Mutating a minibinder against bacterial FabZ

The starting design is a 76-residue minibinder that lays a short strand along a strand of its target and rests a helix on the neighbouring surface. The target is bacterial 3-hydroxyacyl-[acyl-carrier-protein] dehydratase FabZ, an enzyme of fatty acid synthesis. All structures and binding effects here are computed rather than measured, so they may be mistaken.

Target sequence: MSEPYDIARVLEALPHRYPLLLVDRVAELEKGKRIRAIKAVTMNEQFFQGHFPGRPIMPGVLQIEALAQASGILGIETLDLAGTGKLVYFMAIESAKFRAPVEPGCLLELESEFVQQRSKICKFACKASVEGKVTCEVGITAMIADS

Starting binder: GYEYEQDFRGLFKYLSRPAIIAYGIGHEYLHLRFGERAAERFAREVRRRARTVPIAAKVEALHREAVARAERERRQ

Binder Y4 and Q6 make backbone hydrogen bonds to target F98 and A96, respectively. In the following loop, binder F8 and F12 lie against a hydrophobic patch around target I93. From the first helix, binder R17 forms a salt bridge with target E65, and binder E28 hydrogen-bonds to target H51 and the G60 backbone. Binder Y29 and L32 cover target F52.

Each variant is made from, and compared with, the best design so far, called the reference.

1. The mutations are E3->S and F8->L. Binder E3 lies against target R99, and F8 against target V61, I64 and I93. The variant ranks far worse and is dropped. No reliable bound arrangement emerges, so contacts cannot explain the loss. Leucine may fill the hydrophobic patch less well than a ring, but the two mutations cannot be separated.

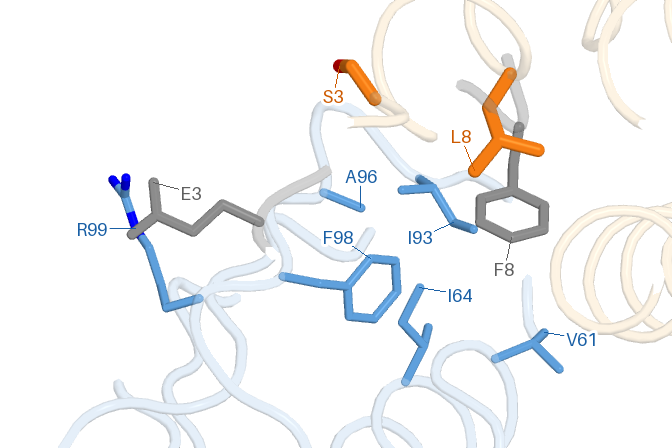
F8->L and E3->S near target V61, I64, I93 and R99, with old side chains gray, new ones orange and target residues blue. Here and below, any dashes link polar atoms that lie close in one sampled model; the text goes by what most predictions agree on, which may be fewer bonds.

2. This variant combines Y2->L, E5->Q and Q6->H. Binder Y2 spans target F98 through P101, E5 meets target K97, and Q6 pairs with target A96 while touching F98. Computed binding goes down sharply, and the starting design stays. The binder cannot be placed with confidence, leaving it unclear which mutation is responsible.

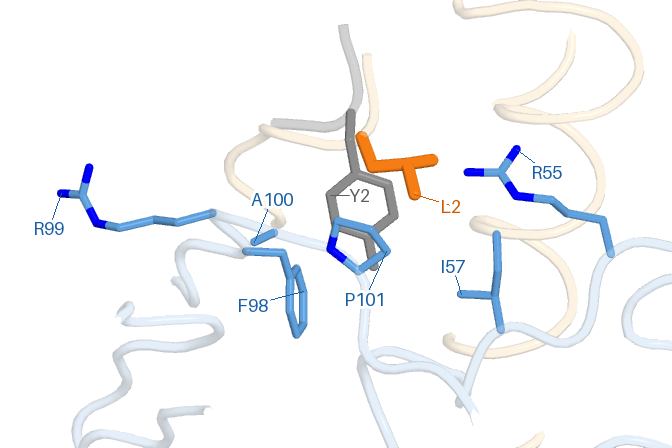
Y2->L beside target F98, R99, A100 and P101.

3. Here F8->I comes with I25->E. Binder F8 contacts target V61, I64 and I93, while I25 covers target P59 and V61. The pair is predicted to be strongly deleterious and is discarded. There is no dependable complex to inspect, though losing a ring and putting a charge against nonpolar residues are both plausible costs.

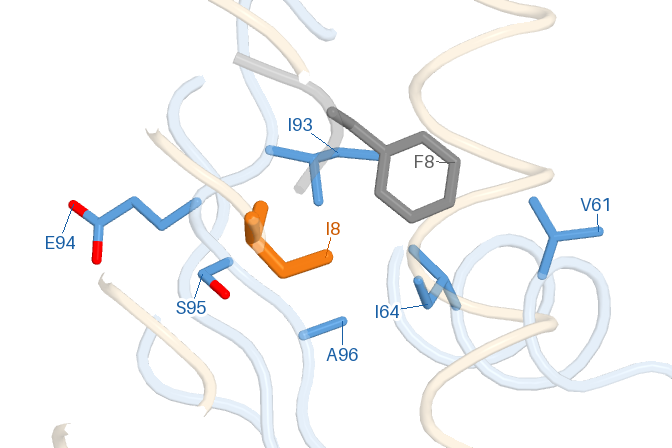
F8->I, with the variant laid onto the earlier design's pose, near target V61, I64 and I93.

4. Next are Q6->I, D7->N and I21->F. Binder Q6 pairs with target A96 and touches F98, D7 grazes target S95, and I21 only just reaches target V61 and L62. The modelled interface improves, and this becomes the reference. I6 keeps the glutamine's contacts, N7 stays peripheral, and F21 settles against target V61. Binder E3 gains a salt bridge to target R99 and E5 a hydrogen bond to target S95, while F8 loses target V61. Isoleucine favors strands and could suit the nonpolar face of target F98, but this variant cannot assign credit.

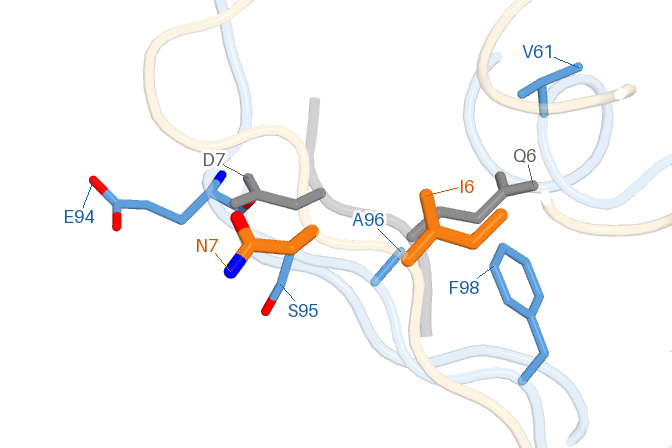
Q6->I and D7->N with target E94, S95, A96 and F98.

5. G24->A and H27->F both fall in the binder's first helix. G24 skims target V61, and H27 has no persistent target contact. The variant ranks better, so both are carried forward. The new methyl of A24 meets target V61, while F27 remains out of contact. Binder F8 picks up target S95, and the E3 salt bridge disappears. Alanine may fill a small gap and steady the helix, although F27 could also contribute.

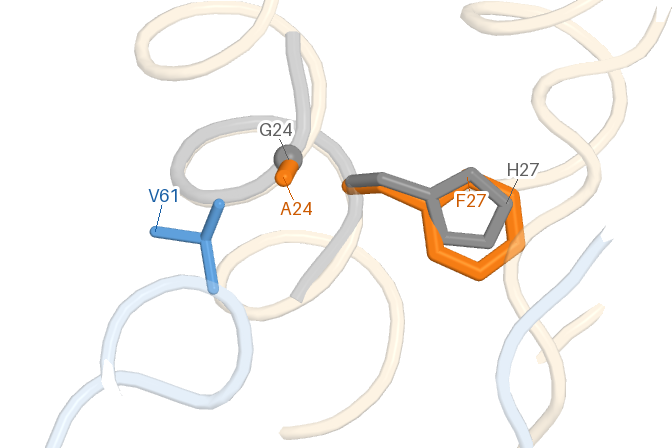
G24->A and H27->F with target V61.

6. I55->S changes a binder loop residue that makes no lasting contact with FabZ. Computed binding goes up, and S55 joins the reference. Serine does not engage the target either, so the contacts leave this gain unexplained.

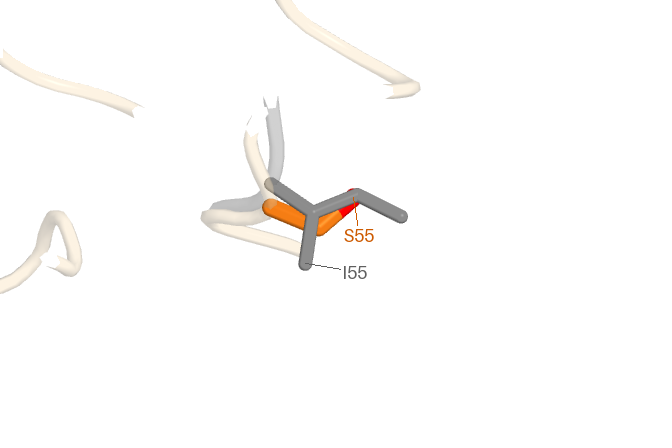
I55->S in the binder, with no target residue near enough to draw.

7. N7->D restores the starting residue where the binder strand brushes target E94 and S95. The change is predicted to be neutral, and N7 stays. Aspartate makes the same glancing contacts, and binder R9 now leans on target E94. The side chain is probably too loosely engaged for its charge to matter much.

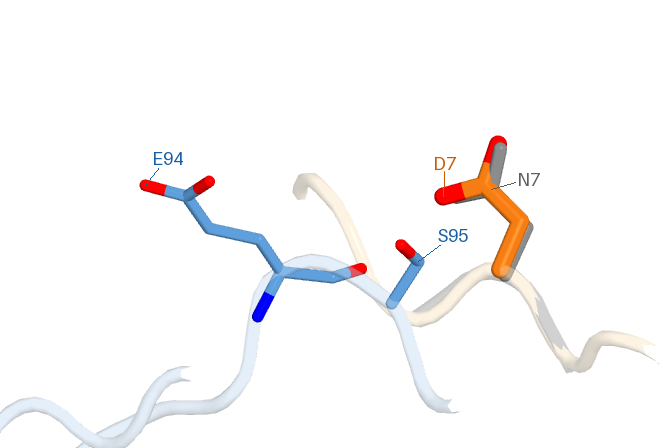
N7->D beside target E94 and S95.

8. This variant carries F8->W, F12->D and L32->H. Binder F8 sits on target I64, I93 and S95 and bonds to the E94 backbone. F12 covers target F90 through I93, and L32 touches target F52. The modelled interface deteriorates badly, so none is kept. W8 still makes broad contact and H32 still meets target F52, but D12 disengages. Hydrogen bonds from binder R9 to target E94 and from binder E28 to target H51 also vanish. A carboxylate replacing a ring on a hydrophobic surface is a likely cause, though the other mutations may share the blame.

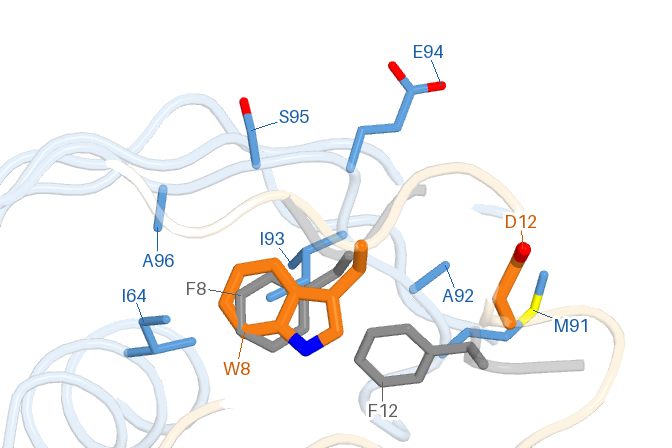
F8->W and F12->D near target I64, M91, A92 and I93.

9. N7->S shortens the binder side chain that lightly touches target E94 and S95. The variant ranks about level with the reference, which is retained. Serine is just as marginal a contact, and binder F8 adds some packing against target E94. Small polar residues appear interchangeable here.

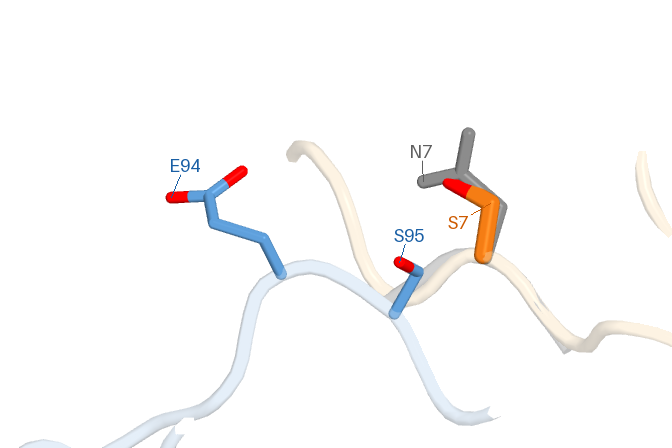
N7->S next to target E94 and S95.

10. F21->M swaps the binder ring resting on target V61 for a flexible chain. Computed binding is essentially unchanged, and F21 remains. Methionine reaches the same valine, suggesting that this nonpolar contact does not need an aromatic residue.

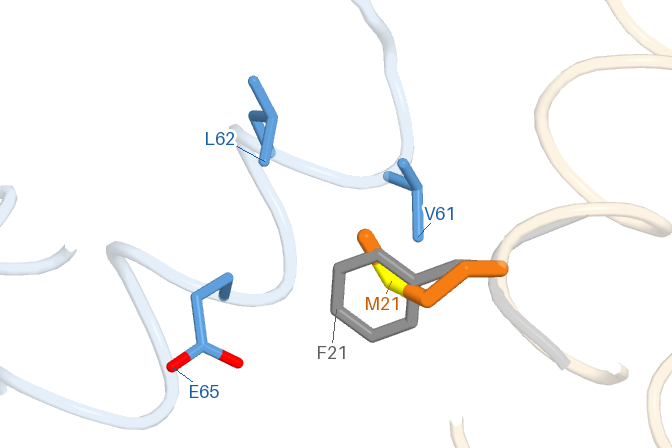
F21->M with target V61, L62 and E65.

11. F8->L is now paired with R9->N. Both binder residues hydrogen-bond to the backbone of target E94, and F8 also lies on target I64, I93 and S95. The variant ranks far worse and is set aside. L8 retains only target I93, which N9 hardly reaches. Both backbone bonds are gone, and binder F12 loses target F90. The loop seems to lose its seating, through either mutation or both.

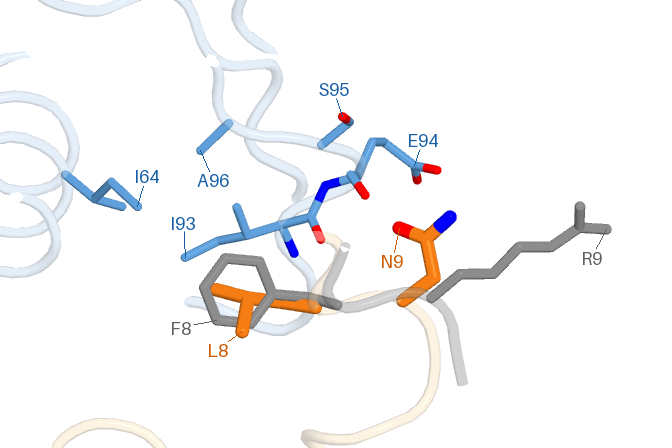
F8->L and R9->N near target I64, I93, E94 and S95.

12. F8->N, on its own, puts a small amide where the binder ring meets target I64, I93 and S95. It is predicted to be severely deleterious, and the reference stands. The variant has no trustworthy docked position, but the loss belongs to this one mutation. Presumably a polar amide cannot replace the nonpolar surface that the ring buries.

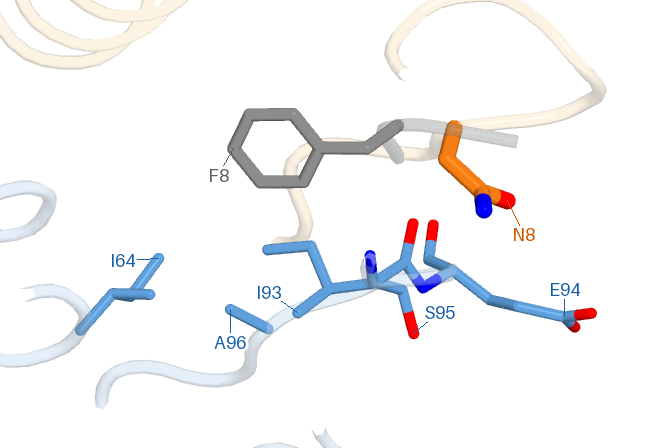
F8->N, with the variant laid onto the earlier design's pose, beside target I64, I93 and S95.

13. The mutations are E3->P and N7->I. Binder E3 rests against target R99, and N7 skirts target E94 and S95. Computed binding goes down steeply, and neither is adopted. Neither new residue holds a target contact, and binder F12 slips off target F90. Proline restricts the backbone and may distort the entry into the strand, but isoleucine could also be less welcome at position 7 than small polar residues.

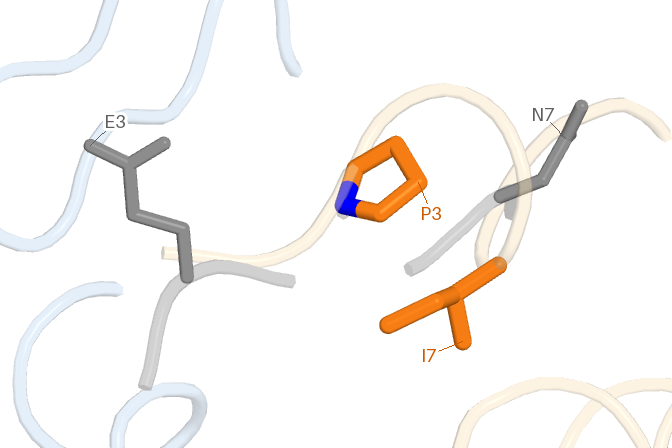
N7->I and E3->P, with the old binder laid onto the new pose and no target residue close enough to draw.

14. Y2->L, E3->D and E5->G alter the binder's N-terminal stretch. Y2 lies across target F98 through P101, E3 touches target R99, and E5 contacts target S95 and K97. The modelled interface deteriorates, leaving the reference in place. L2 reaches only target P101, and G5 loses the hydrogen bond to target S95, although D3 forms a salt bridge with target R99. That ion pair apparently cannot offset reduced packing and a more flexible strand.

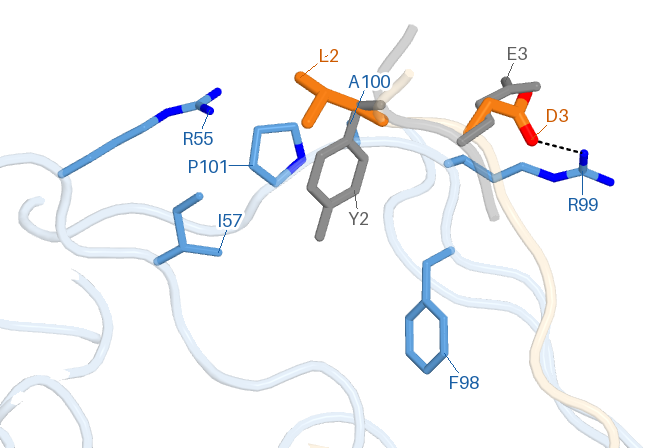
Y2->L and E3->D beside target F98, R99, A100 and P101.

15. F8->E introduces a charge where the binder ring covers target I64, I93 and S95. The variant ranks far worse and is rejected. Glutamate merely grazes target I93, binder positions 8 and 9 lose their backbone bonds to target E94, and F12 comes off target F90 and M91. The cost of burying a carboxylate probably displaces the surrounding loop.

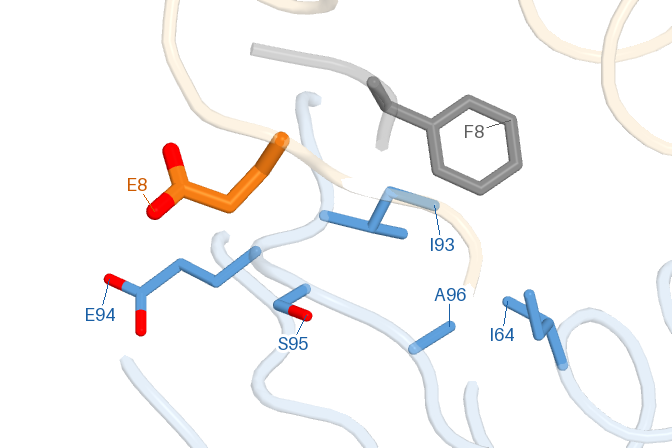
F8->E near target I64, I93, E94 and S95.

16. F21->I restores the starting residue at a binder position facing target V61, while R69->L changes one in the binder's third helix with no stable target contact. The pair is predicted to be neutral and is not kept. I21 sits against target V61, and L69 stays off the interface. Unless the two effects cancel, position 21 accepts several hydrophobic shapes.

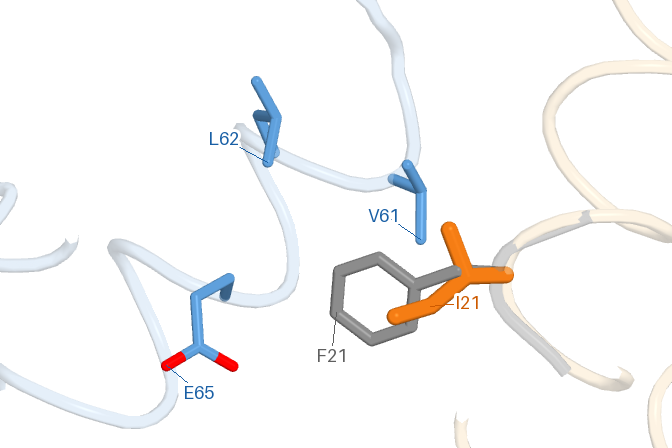
F21->I with target V61, L62 and E65.

The best design overall is variant 6, which carries Q6->I, D7->N, I21->F, G24->A, H27->F and I55->S. It ranks far better than the start, and its interface is predicted with confidence.

Final binder: GYEYEINFRGLFKYLSRPAIFAYAIGFEYLHLRFGERAAERFAREVRRRARTVPSAAKVEALHREAVARAERERRQ

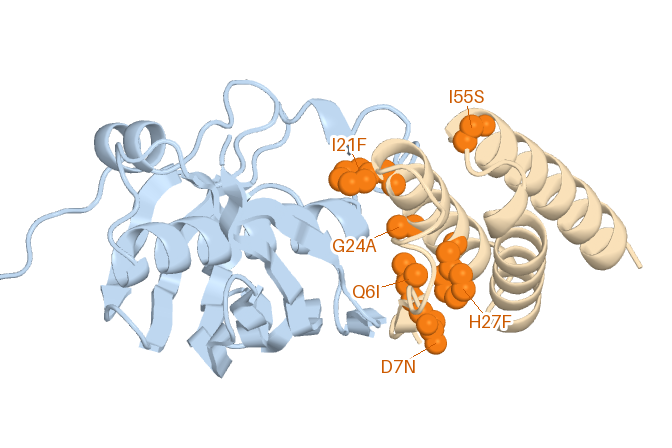
The whole final complex, with the target pale blue, the binder pale orange and side chains that differ from the start as orange spheres.

For this FabZ surface, the predictions favor backbone pairing supported by hydrophobic packing. Binder positions 4, 6, 8 and 9 supply backbone hydrogen bonds along target F98, A96 and E94. The clearest side-chain preference is phenylalanine at binder position 8, against target I64 and I93. Asparagine and glutamate each rank far worse alone, while leucine, isoleucine and tryptophan do so alongside other mutations. Aromatic residues also appear favored at binder position 12, over target F90 through I93, and at position 2, over target F98 through P101, though neither is tested alone.

The favored design also places binder I6 against target F98, nonpolar residues at 21, 24 and 25 around target V61, and Y29 and L32 on target F52. Binder E28 provides a polar anchor at target H51 and G60. There is latitude at binder position 7 (asparagine, aspartate or serine) and at 21 (phenylalanine, methionine or isoleucine), and serine is preferred to isoleucine at 55 for no evident reason. The predictions argue against polar or charged residues on the hydrophobic patches and, more tentatively, against proline or glycine in or just before the pairing strand.